Fitting a nanobody to a ferredoxin

How does a binder cover greasy side chains without stranding the charges beside them? The target, a ferredoxin from Eubacteriales, poses this problem at a mostly helical site that mixes nonpolar and charged residues. Nonpolar groups benefit from leaving water, whereas polar groups need new partners when they do.

Target sequence: MKMNRNEMEALYAFGCPNLKATVERLRMVAALAPDPVAKKLFYMFSVKLSAEGVERWYRCFYCKLRVLKNYKC

Starting nanobody (VHH): QVQLQESGGGLVQAGGSLRLSCAASGSISDFAYMGWYRQAPGKQRELVAVILGGSTIYADSVKGRFTISRDNAKNTVYLQMDSLRPEDTAVYYCNAARRDSSLKWYWGQGTQVTVSS

Backbone model:
Amino acid sequence: MKMNRNEMEALYAFGCPNLKATVERLRMVAALAPDPVAKKLFYMFSVKLSAEGVERWYRCFYCKLRVLKNYKC
Amino acid sequence: QVQLQESGGGLVQAGGSLRLSCAASGSISDFAYMGWYRQAPGKQRELVAVILGGSTIYADSVKGRFTISRDNAKNTVYLQMDSLRPEDTAVYYCNAARRDSSLKWYWGQGTQVTVSS
């Protein structure tokens, strides 16, 4: 699965190590987002993360994303 | 609580430029989502521009004319508006969401932009 830049930023902003919890957070953020563009971004990304097989790599990917962001000043 | 205060609005002739500022209480590096929205009389509030982390998103109607940016040292988000048109007339609102407060959206009080033909 490939993520675009907006999806990676959304994951860093609102995600957590637990895939199911991240999907739930993105759907809540989408419900509360102030406009249709933001709603679509967050909702569609939650659907993308719900695809079969994502649970196998998600936590490792998320932890790498957090380390990389923290490593950059 | 986060407080957002817009400034820089005013009256300008078509083809002119304005720069809007949104000052935040606290560091804007804590915001995952910072944006500008506008609402014309009788219309729904609509997206103008957003910074999501390190990327930007623009409404089609403003692409190439408006630029969103941020200055972390000044805790301020900017909207540079060039080639202004009468249809850009609206109250412009800054909004933000913190990384750690994903369920809360913070809004400024708005600044009026009026573009005369």

Every structure and binding effect here is inferred by computation, and none is observed experimentally. Numbering runs sequentially along each chain, without an antibody scheme. Target residues are labelled as such, and all others belong to the nanobody, whose binding loops are CDR1, CDR2 and CDR3. Each variant is built from and compared with the current lead, initially the starting design.

1. Problem: What does p.Ser55Asp + p.Ser102Asp do by adding negative charges to CDR2 and CDR3? Solution: It is predicted to diminish binding, and is set aside. Neither the starting design nor this variant has a reliable placement on the target, so contacts cannot explain the difference.

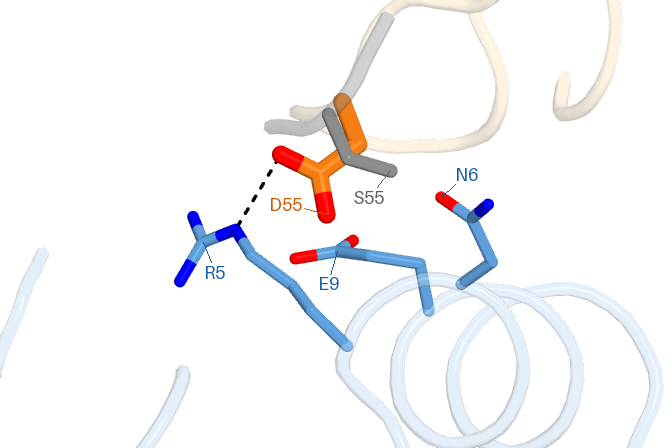
The p.Ser55Asp replacement near target Arg5, Asn6 and Glu9, with the old side chain gray, the new one orange and target residues blue. Only one of the repeated predictions is pictured each time, with dashes for its possible hydrogen bonds; the text goes by what most predictions agree on, which may be fewer bonds.

2. Problem: How does CDR3 fare with p.Arg99Ser + p.Leu103Pro + p.Trp105Phe? Solution: The variant is predicted to bind better and becomes the current lead. A defined interface emerges: Pro103 rests against target Met28 and Val29, Phe105 covers target Val29, Leu32, Ala33 and Pro34, and Ser99 grazes target Ala13. Nonpolar rings plausibly suit this patch, although no single replacement can claim the credit.

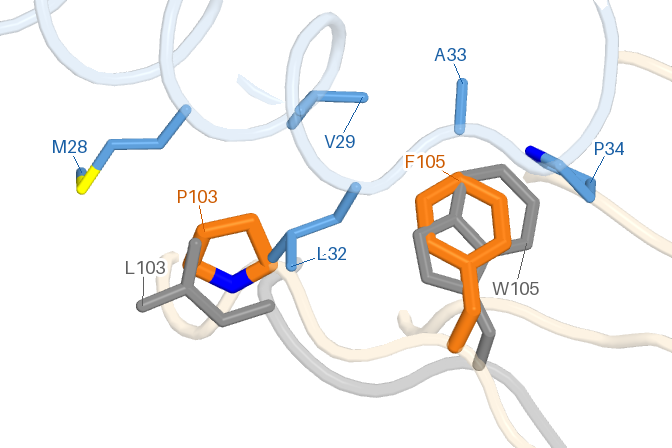
The p.Trp105Phe + p.Leu103Pro replacements with target Met28, Val29, Leu32, Ala33 and Pro34.

3. Problem: What follows from p.Ser55Tyr, which carries a CDR2 hydroxyl out on a ring? Solution: It is predicted to destabilize the complex. Ser55 lies against target Arg5 and hydrogen-bonds to target Asn6, whereas tyrosine leaves the nanobody's placement uncertain. The ring may be too large for that arrangement, and serine stays.

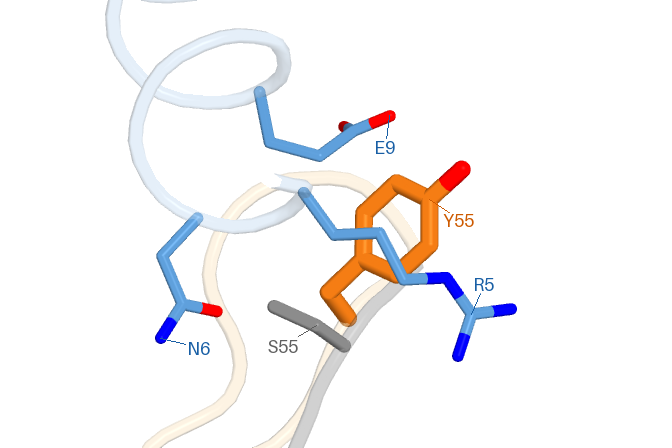
The p.Ser55Tyr replacement with target Arg5, Asn6 and Glu9.

4. Problem: What about its neighbor, with p.Gly54Ser? Solution: Predicted binding is essentially unchanged, so the current lead stands. Gly54 already hydrogen-bonds through its backbone to target Arg5 and Glu9. Serine's hydroxyl bonds to both, its backbone retains target Glu9, and Ser99 settles against target Ala13. The new bonds may merely repay the cost of shedding water.

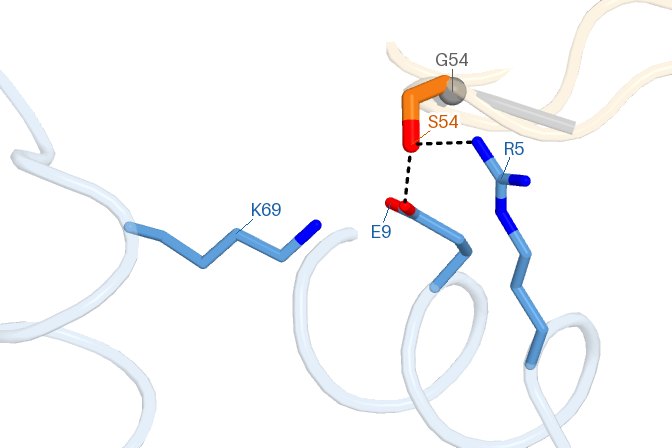
The p.Gly54Ser replacement with target Arg5, Glu9 and Lys69.

5. Problem: What happens when p.Ala97Leu enlarges a side chain at the base of CDR3? Solution: The variant is predicted to bind more tightly and takes the lead. Alanine scarcely reaches target Phe14, while leucine fits against target Phe14 and Val29, probably burying more nonpolar surface. Elsewhere, framework Leu47 gains contact with target Val37, and Phe105 loses target Val29.

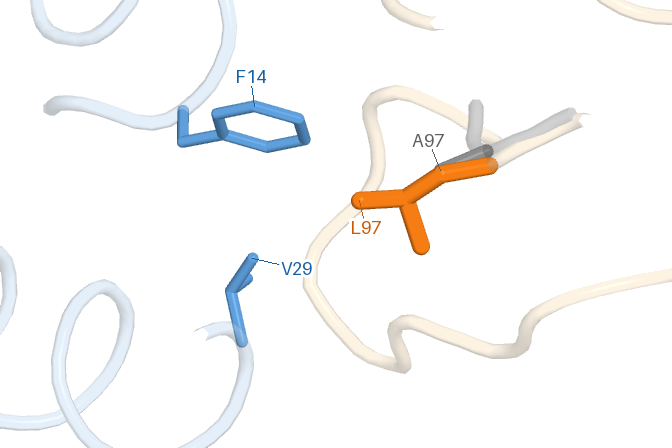
The p.Ala97Leu replacement with target Phe14 and Val29.

6. Problem: What is the effect of removing a CDR3 hydroxyl through p.Ser101Ala? Solution: The variant comes out level in the prediction and is not kept. Serine only brushes target Arg25, and alanine only brushes target Arg25 and Met28, so the hydroxyl appears to contribute little.

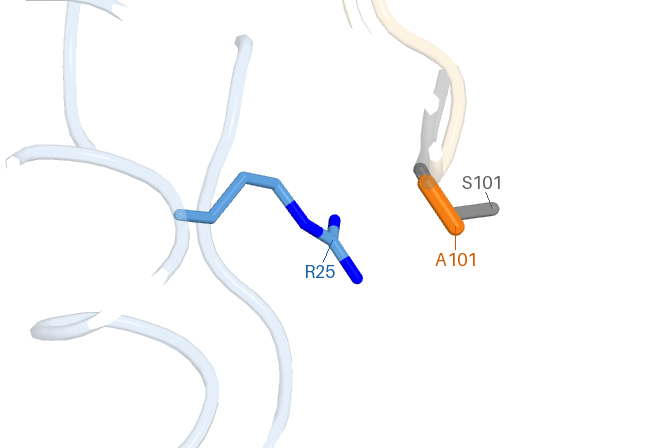
The p.Ser101Ala replacement with target Arg25.

7. Problem: How does p.Tyr33Met + p.Gly53Tyr + p.Phe105Ile, which alters every loop, compare? Solution: It is predicted to bind far worse and is discarded. In the current lead, Tyr33 sits against target Ala38 and Phe42, Gly53 skims target Glu9, and Phe105 covers target Leu32, Ala33 and Pro34. The variant has no dependable binding geometry. Lost rings or crowding at position 53 could be responsible.

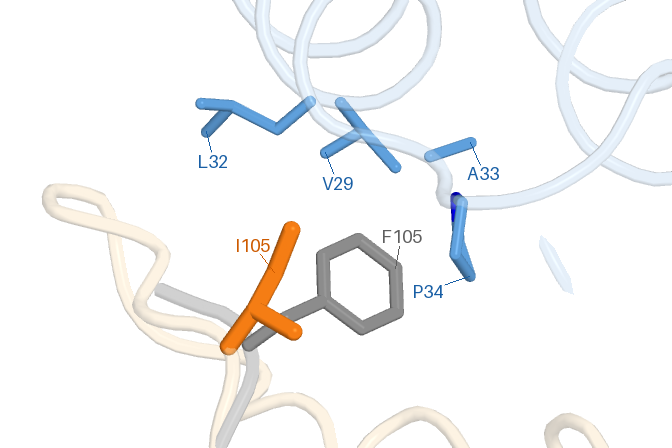
The p.Phe105Ile replacement, overlaid on the earlier pose, with target Val29, Leu32, Ala33 and Pro34.

8. Problem: What comes of p.Tyr33Val + p.Ile57Asn, in CDR1 and CDR2? Solution: The pair is predicted to diminish binding sharply and is dropped. Valine shortens the side chain that meets target Ala38 and Phe42, while asparagine replaces the hydrocarbon lying against target Asn6. No clear interface remains, and lost packing at either position may be why.

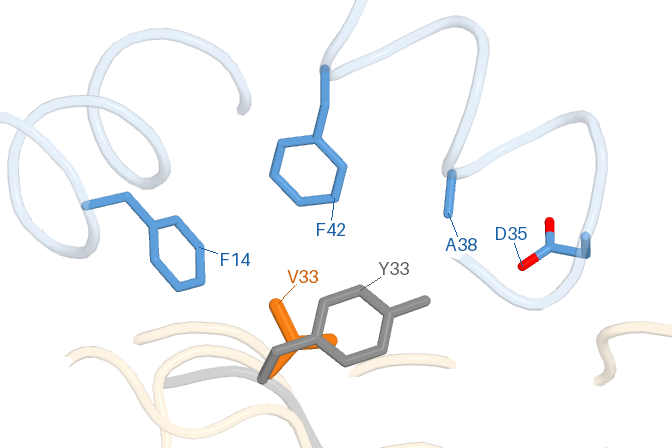
The p.Tyr33Val replacement, overlaid on the earlier pose, with target Phe14, Asp35, Ala38 and Phe42.

9. Problem: And what of p.Tyr33Trp alone? Solution: It is predicted to stabilize the complex and joins the current lead. Tryptophan meets the same partners as tyrosine, target Ala38 and Phe42. Its broader ring may cover them more fully, though the contacts alone do not explain the gain.

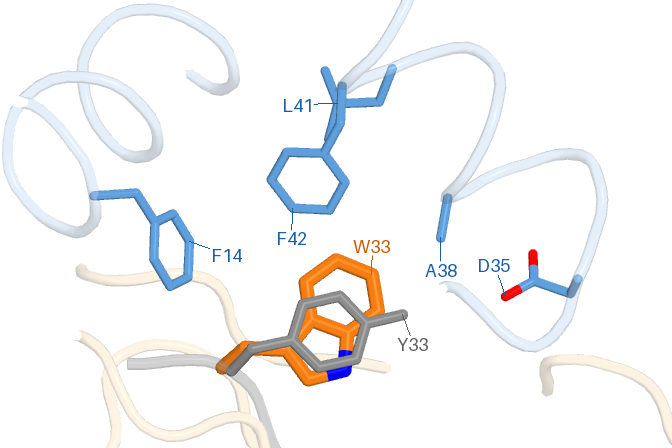
The p.Tyr33Trp replacement with target Phe14, Asp35, Ala38, Leu41 and Phe42.

10. Problem: What does p.Gly53Arg do by placing a positive charge near target Glu9? Solution: The variant comes out far behind in the prediction, so glycine stays. Its glancing contact with target Glu9 gives way to an uncertain placement of the whole nanobody. This CDR2 position may need glycine's small size or backbone freedom, whatever charge lies nearby.

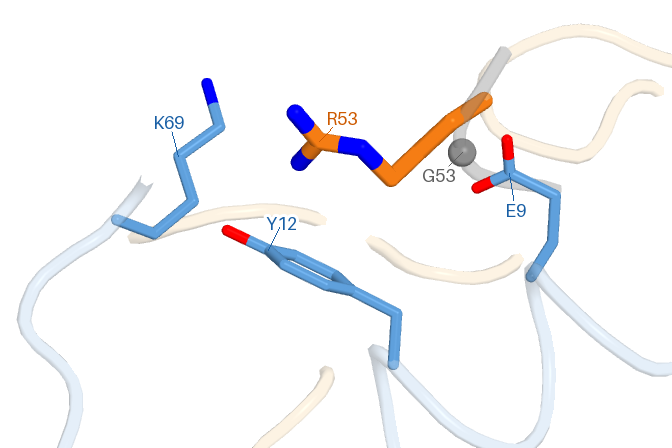
The p.Gly53Arg replacement with target Glu9, Tyr12 and Lys69.

11. Problem: What happens when p.Phe105Trp restores the original CDR3 ring? Solution: Predicted binding holds steady, and phenylalanine remains. Both rings cover target Val29 (again within phenylalanine's reach), Leu32, Ala33 and Pro34. Tryptophan adds target Phe42 and a hydrogen bond to the backbone of target Val29. Ala32 gains target Phe14 and Leu97 gains target Phe42, but Leu52 loses target Ala10. Extra contacts need not improve a prediction.

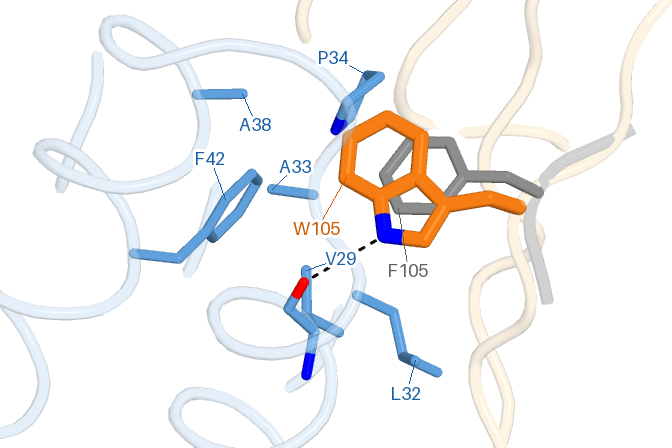
The p.Phe105Trp replacement with target Val29, Leu32, Ala33, Pro34 and Phe42.

12. Problem: How does p.Gly54Arg + p.Ser102Pro, in CDR2 and CDR3, fare? Solution: It is predicted to boost binding and becomes the current lead. Arg54 loses glycine's backbone bond to target Arg5 but keeps the one to target Glu9, with which it also forms a salt bridge. It leans on target Lys69 despite their like charges. Pro102 grazes target Arg25, where serine had no lasting contact, and the backbones of Ser99 and Ser101 now hydrogen-bond to that arginine. Charge pairing, a stiffer loop or both may help.

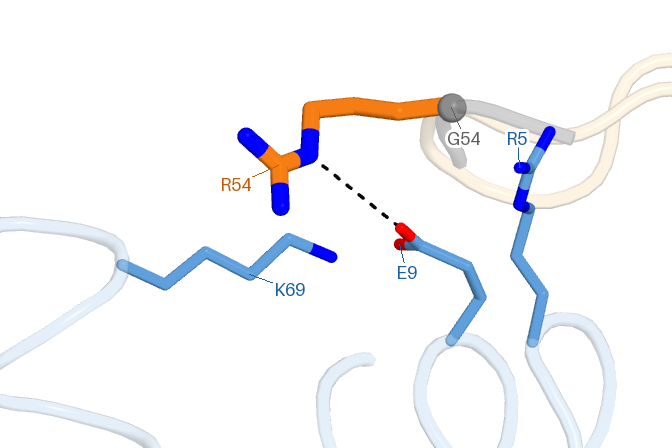
The p.Gly54Arg replacement with target Arg5, Glu9 and Lys69.

13. Problem: What results from p.Ser55Ala + p.Leu97Tyr? Solution: The variant is predicted to bind much more weakly and is dropped. Its position on the target becomes unresolved. Alanine lacks the hydroxyl that bonds to target Asn6, and tyrosine may overfill leucine's space by target Phe14 and Val29, but these effects cannot be separated.

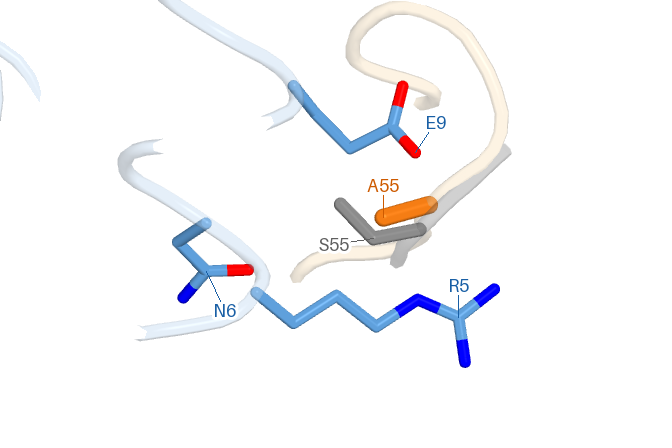
The p.Ser55Ala replacement with target Arg5, Asn6 and Glu9.

14. Problem: Where does p.Ser55Thr + p.Thr56Gly + p.Ser101Asn land? Solution: It comes out behind in the prediction, leaving the current lead in place. Thr55 preserves serine's contacts with target Arg5 and Asn6. Gly56 gives up a faint touch on target Asn6, and Asn101 merely brushes target Arg25, losing the backbone bond. That loss, or a looser CDR2, may account for the result.

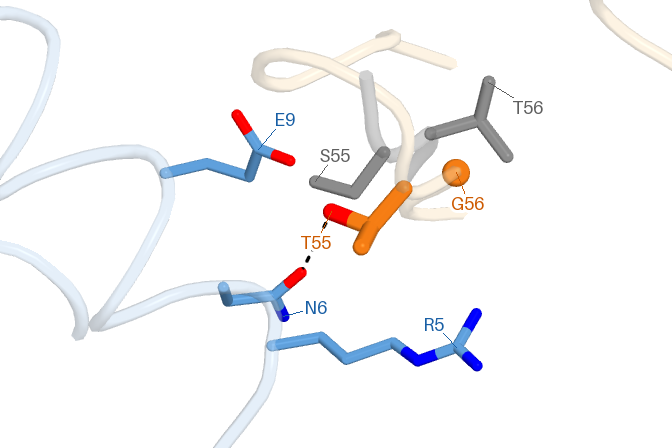
The p.Ser55Thr + p.Thr56Gly replacements with target Arg5, Asn6 and Glu9.

15. Problem: What does p.Ala32Arg + p.Leu52Val + p.Arg54Val do across CDR1 and CDR2? Solution: It is predicted to destabilize the complex greatly and is not adopted. Ala32 had nestled against target Ala13 and Phe14, Leu52 against target Asn6, Glu9 and Ala10, and Arg54 had paired with target Glu9. No trustworthy arrangement survives. Crowding, shorter reach and the missing salt bridge are all possible causes.

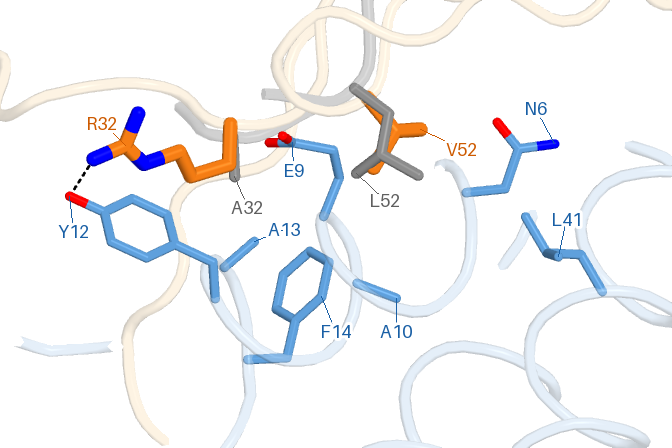
The p.Leu52Val + p.Ala32Arg replacements with target Asn6, Glu9, Ala10, Ala13 and Phe14.

16. Problem: How does p.Asp30Ser + p.Phe31Ile + p.Ser99Arg compare? Solution: It is predicted to bind worse and is set aside. CDR1 positions 30 and 31 make no persistent contact before or after. Arg99 still meets target Ala13 and Phe14, but approaches the like charge of target Arg66, and positions 99 and 101 lose their backbone bonds to target Arg25. Leu52 also loses target Asn6, and Leu97 target Val29. Repulsion and a shifted CDR3 are plausible contributors.

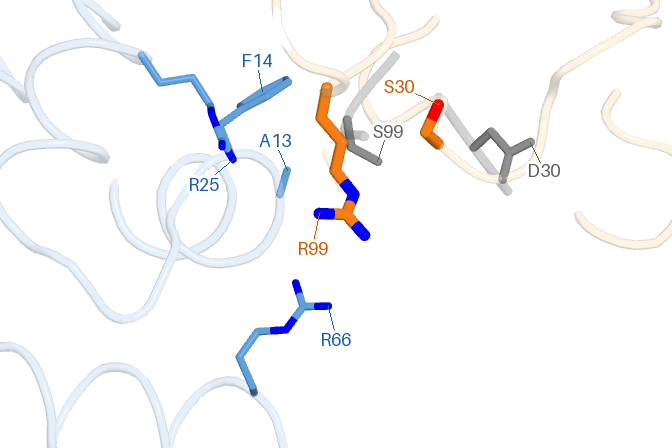
The p.Ser99Arg + p.Asp30Ser replacements with target Ala13, Phe14, Arg25 and Arg66.

17. Problem: What follows from p.Leu52Ser + p.Arg54Pro + p.Leu97Phe? Solution: The variant is predicted to bind far more weakly and is discarded. It cannot be placed with confidence. Serine removes the hydrocarbon against target Asn6, Glu9 and Ala10, proline offers target Glu9 neither a charge nor a backbone NH, and phenylalanine may crowd target Phe14 and Val29. Any of these could matter.

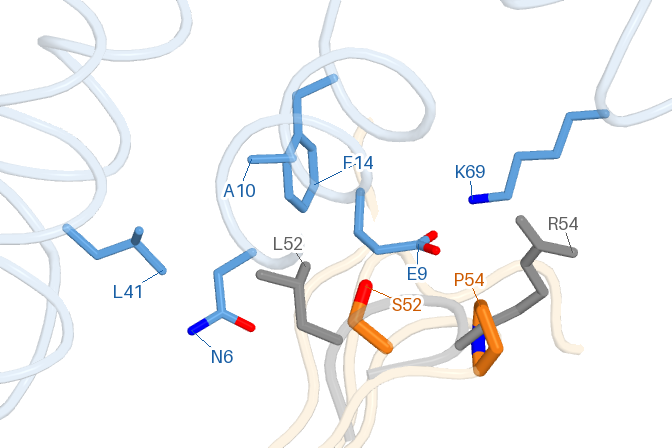
The p.Leu52Ser + p.Arg54Pro replacements, overlaid on the earlier pose, with target Asn6, Glu9, Ala10 and Lys69.

18. Problem: What is the effect of introducing opposite charges through p.Gly53Asp + p.Ser99Arg? Solution: The pair falls far behind in the prediction and is not kept. Asp53 lies against target Tyr12, where glycine skimmed target Glu9. Arg99 keeps the backbone bond to target Arg25 but trades packing against target Ala13 and Phe14 for a bond to that alanine's backbone. Leu52 loses target Asn6 and Ala10, and Ser55 moves from target Arg5 to target Glu9, suggesting that CDR2 is displaced.

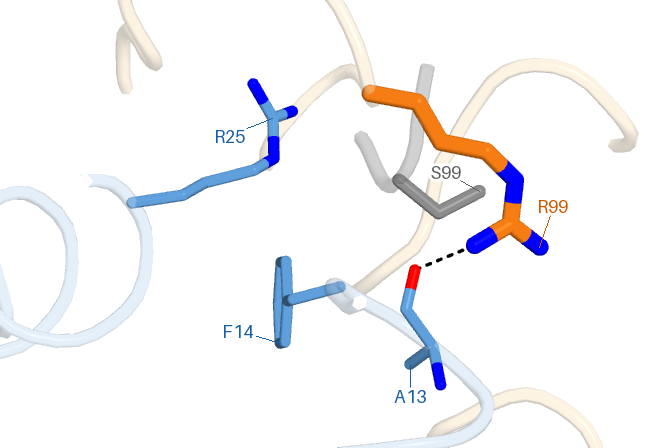
The p.Ser99Arg replacement with target Ala13, Phe14 and Arg25.

19. Problem: What does p.Arg98Thr do in CDR3? Solution: It is predicted to diminish binding, so arginine stays. Arg98 only grazes target Phe14 and Arg25, and threonine grazes just the former. Yet Ala32 loses target Ala13, Leu97 loses target Val29, and Asp100 replaces Ser101 in backbone bonding to target Arg25. Arg98 may therefore help shape the loop.

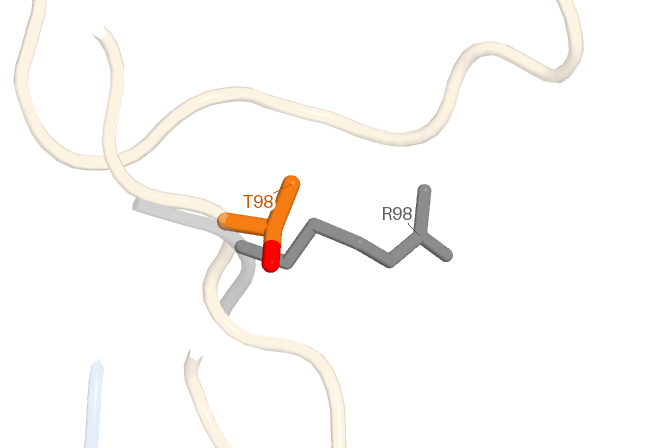
The p.Arg98Thr replacement, with no target residue near enough to draw.

The best design overall is variant 12, which is predicted to bind far better than the start, with moderate confidence in its modelled interface. It carries p.Tyr33Trp + p.Gly54Arg + p.Ala97Leu + p.Arg99Ser + p.Ser102Pro + p.Leu103Pro + p.Trp105Phe.

Final sequence: QVQLQESGGGLVQAGGSLRLSCAASGSISDFAWMGWYRQAPGKQRELVAVILGRSTIYADSVKGRFTISRDNAKNTVYLQMDSLRPEDTAVYYCNALRSDSPPKFYWGQGTQVTVSS

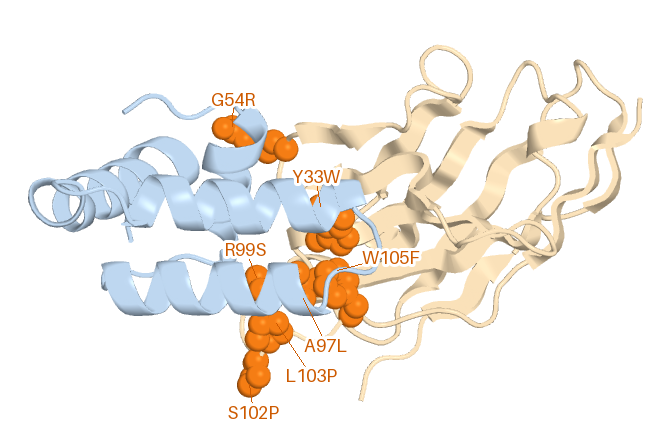
The whole final complex, with the target pale blue, the nanobody pale orange and side chains that differ from the start as orange spheres.

What, then, does this target want? Over its nonpolar surface, the predictions favor well-fitted hydrophobic side chains: Trp33 against target Ala38 and Phe42, Leu97 against target Phe14 and Val29, Pro103 beside target Met28, and either phenylalanine or tryptophan at 105 over target Leu32 to Pro34. The gains at 33 and 97 are the clearest, since each arises from a lone replacement. Framework Tyr37, Leu47 and Trp107 extend the interface around target Pro34, Asp35 and Val37.

Along the polar stretch, the predictions favor glycine at 53 and a small hydroxyl at 55 for target Asn6, flanked by Leu52 and Ile57. The best design also pairs Arg54 with target Glu9 and, with Pro102 present, offers CDR3 backbone groups to target Arg25.

The predictions disfavor arginine at 53, tyrosine at 55 and threonine at 98. Less certainly, because the evidence comes from combined replacements, they also disfavor other side chains at 53, losing the ring at 33 or 105, shortening Leu52, an aromatic at 97, and arginine at 32 or 99.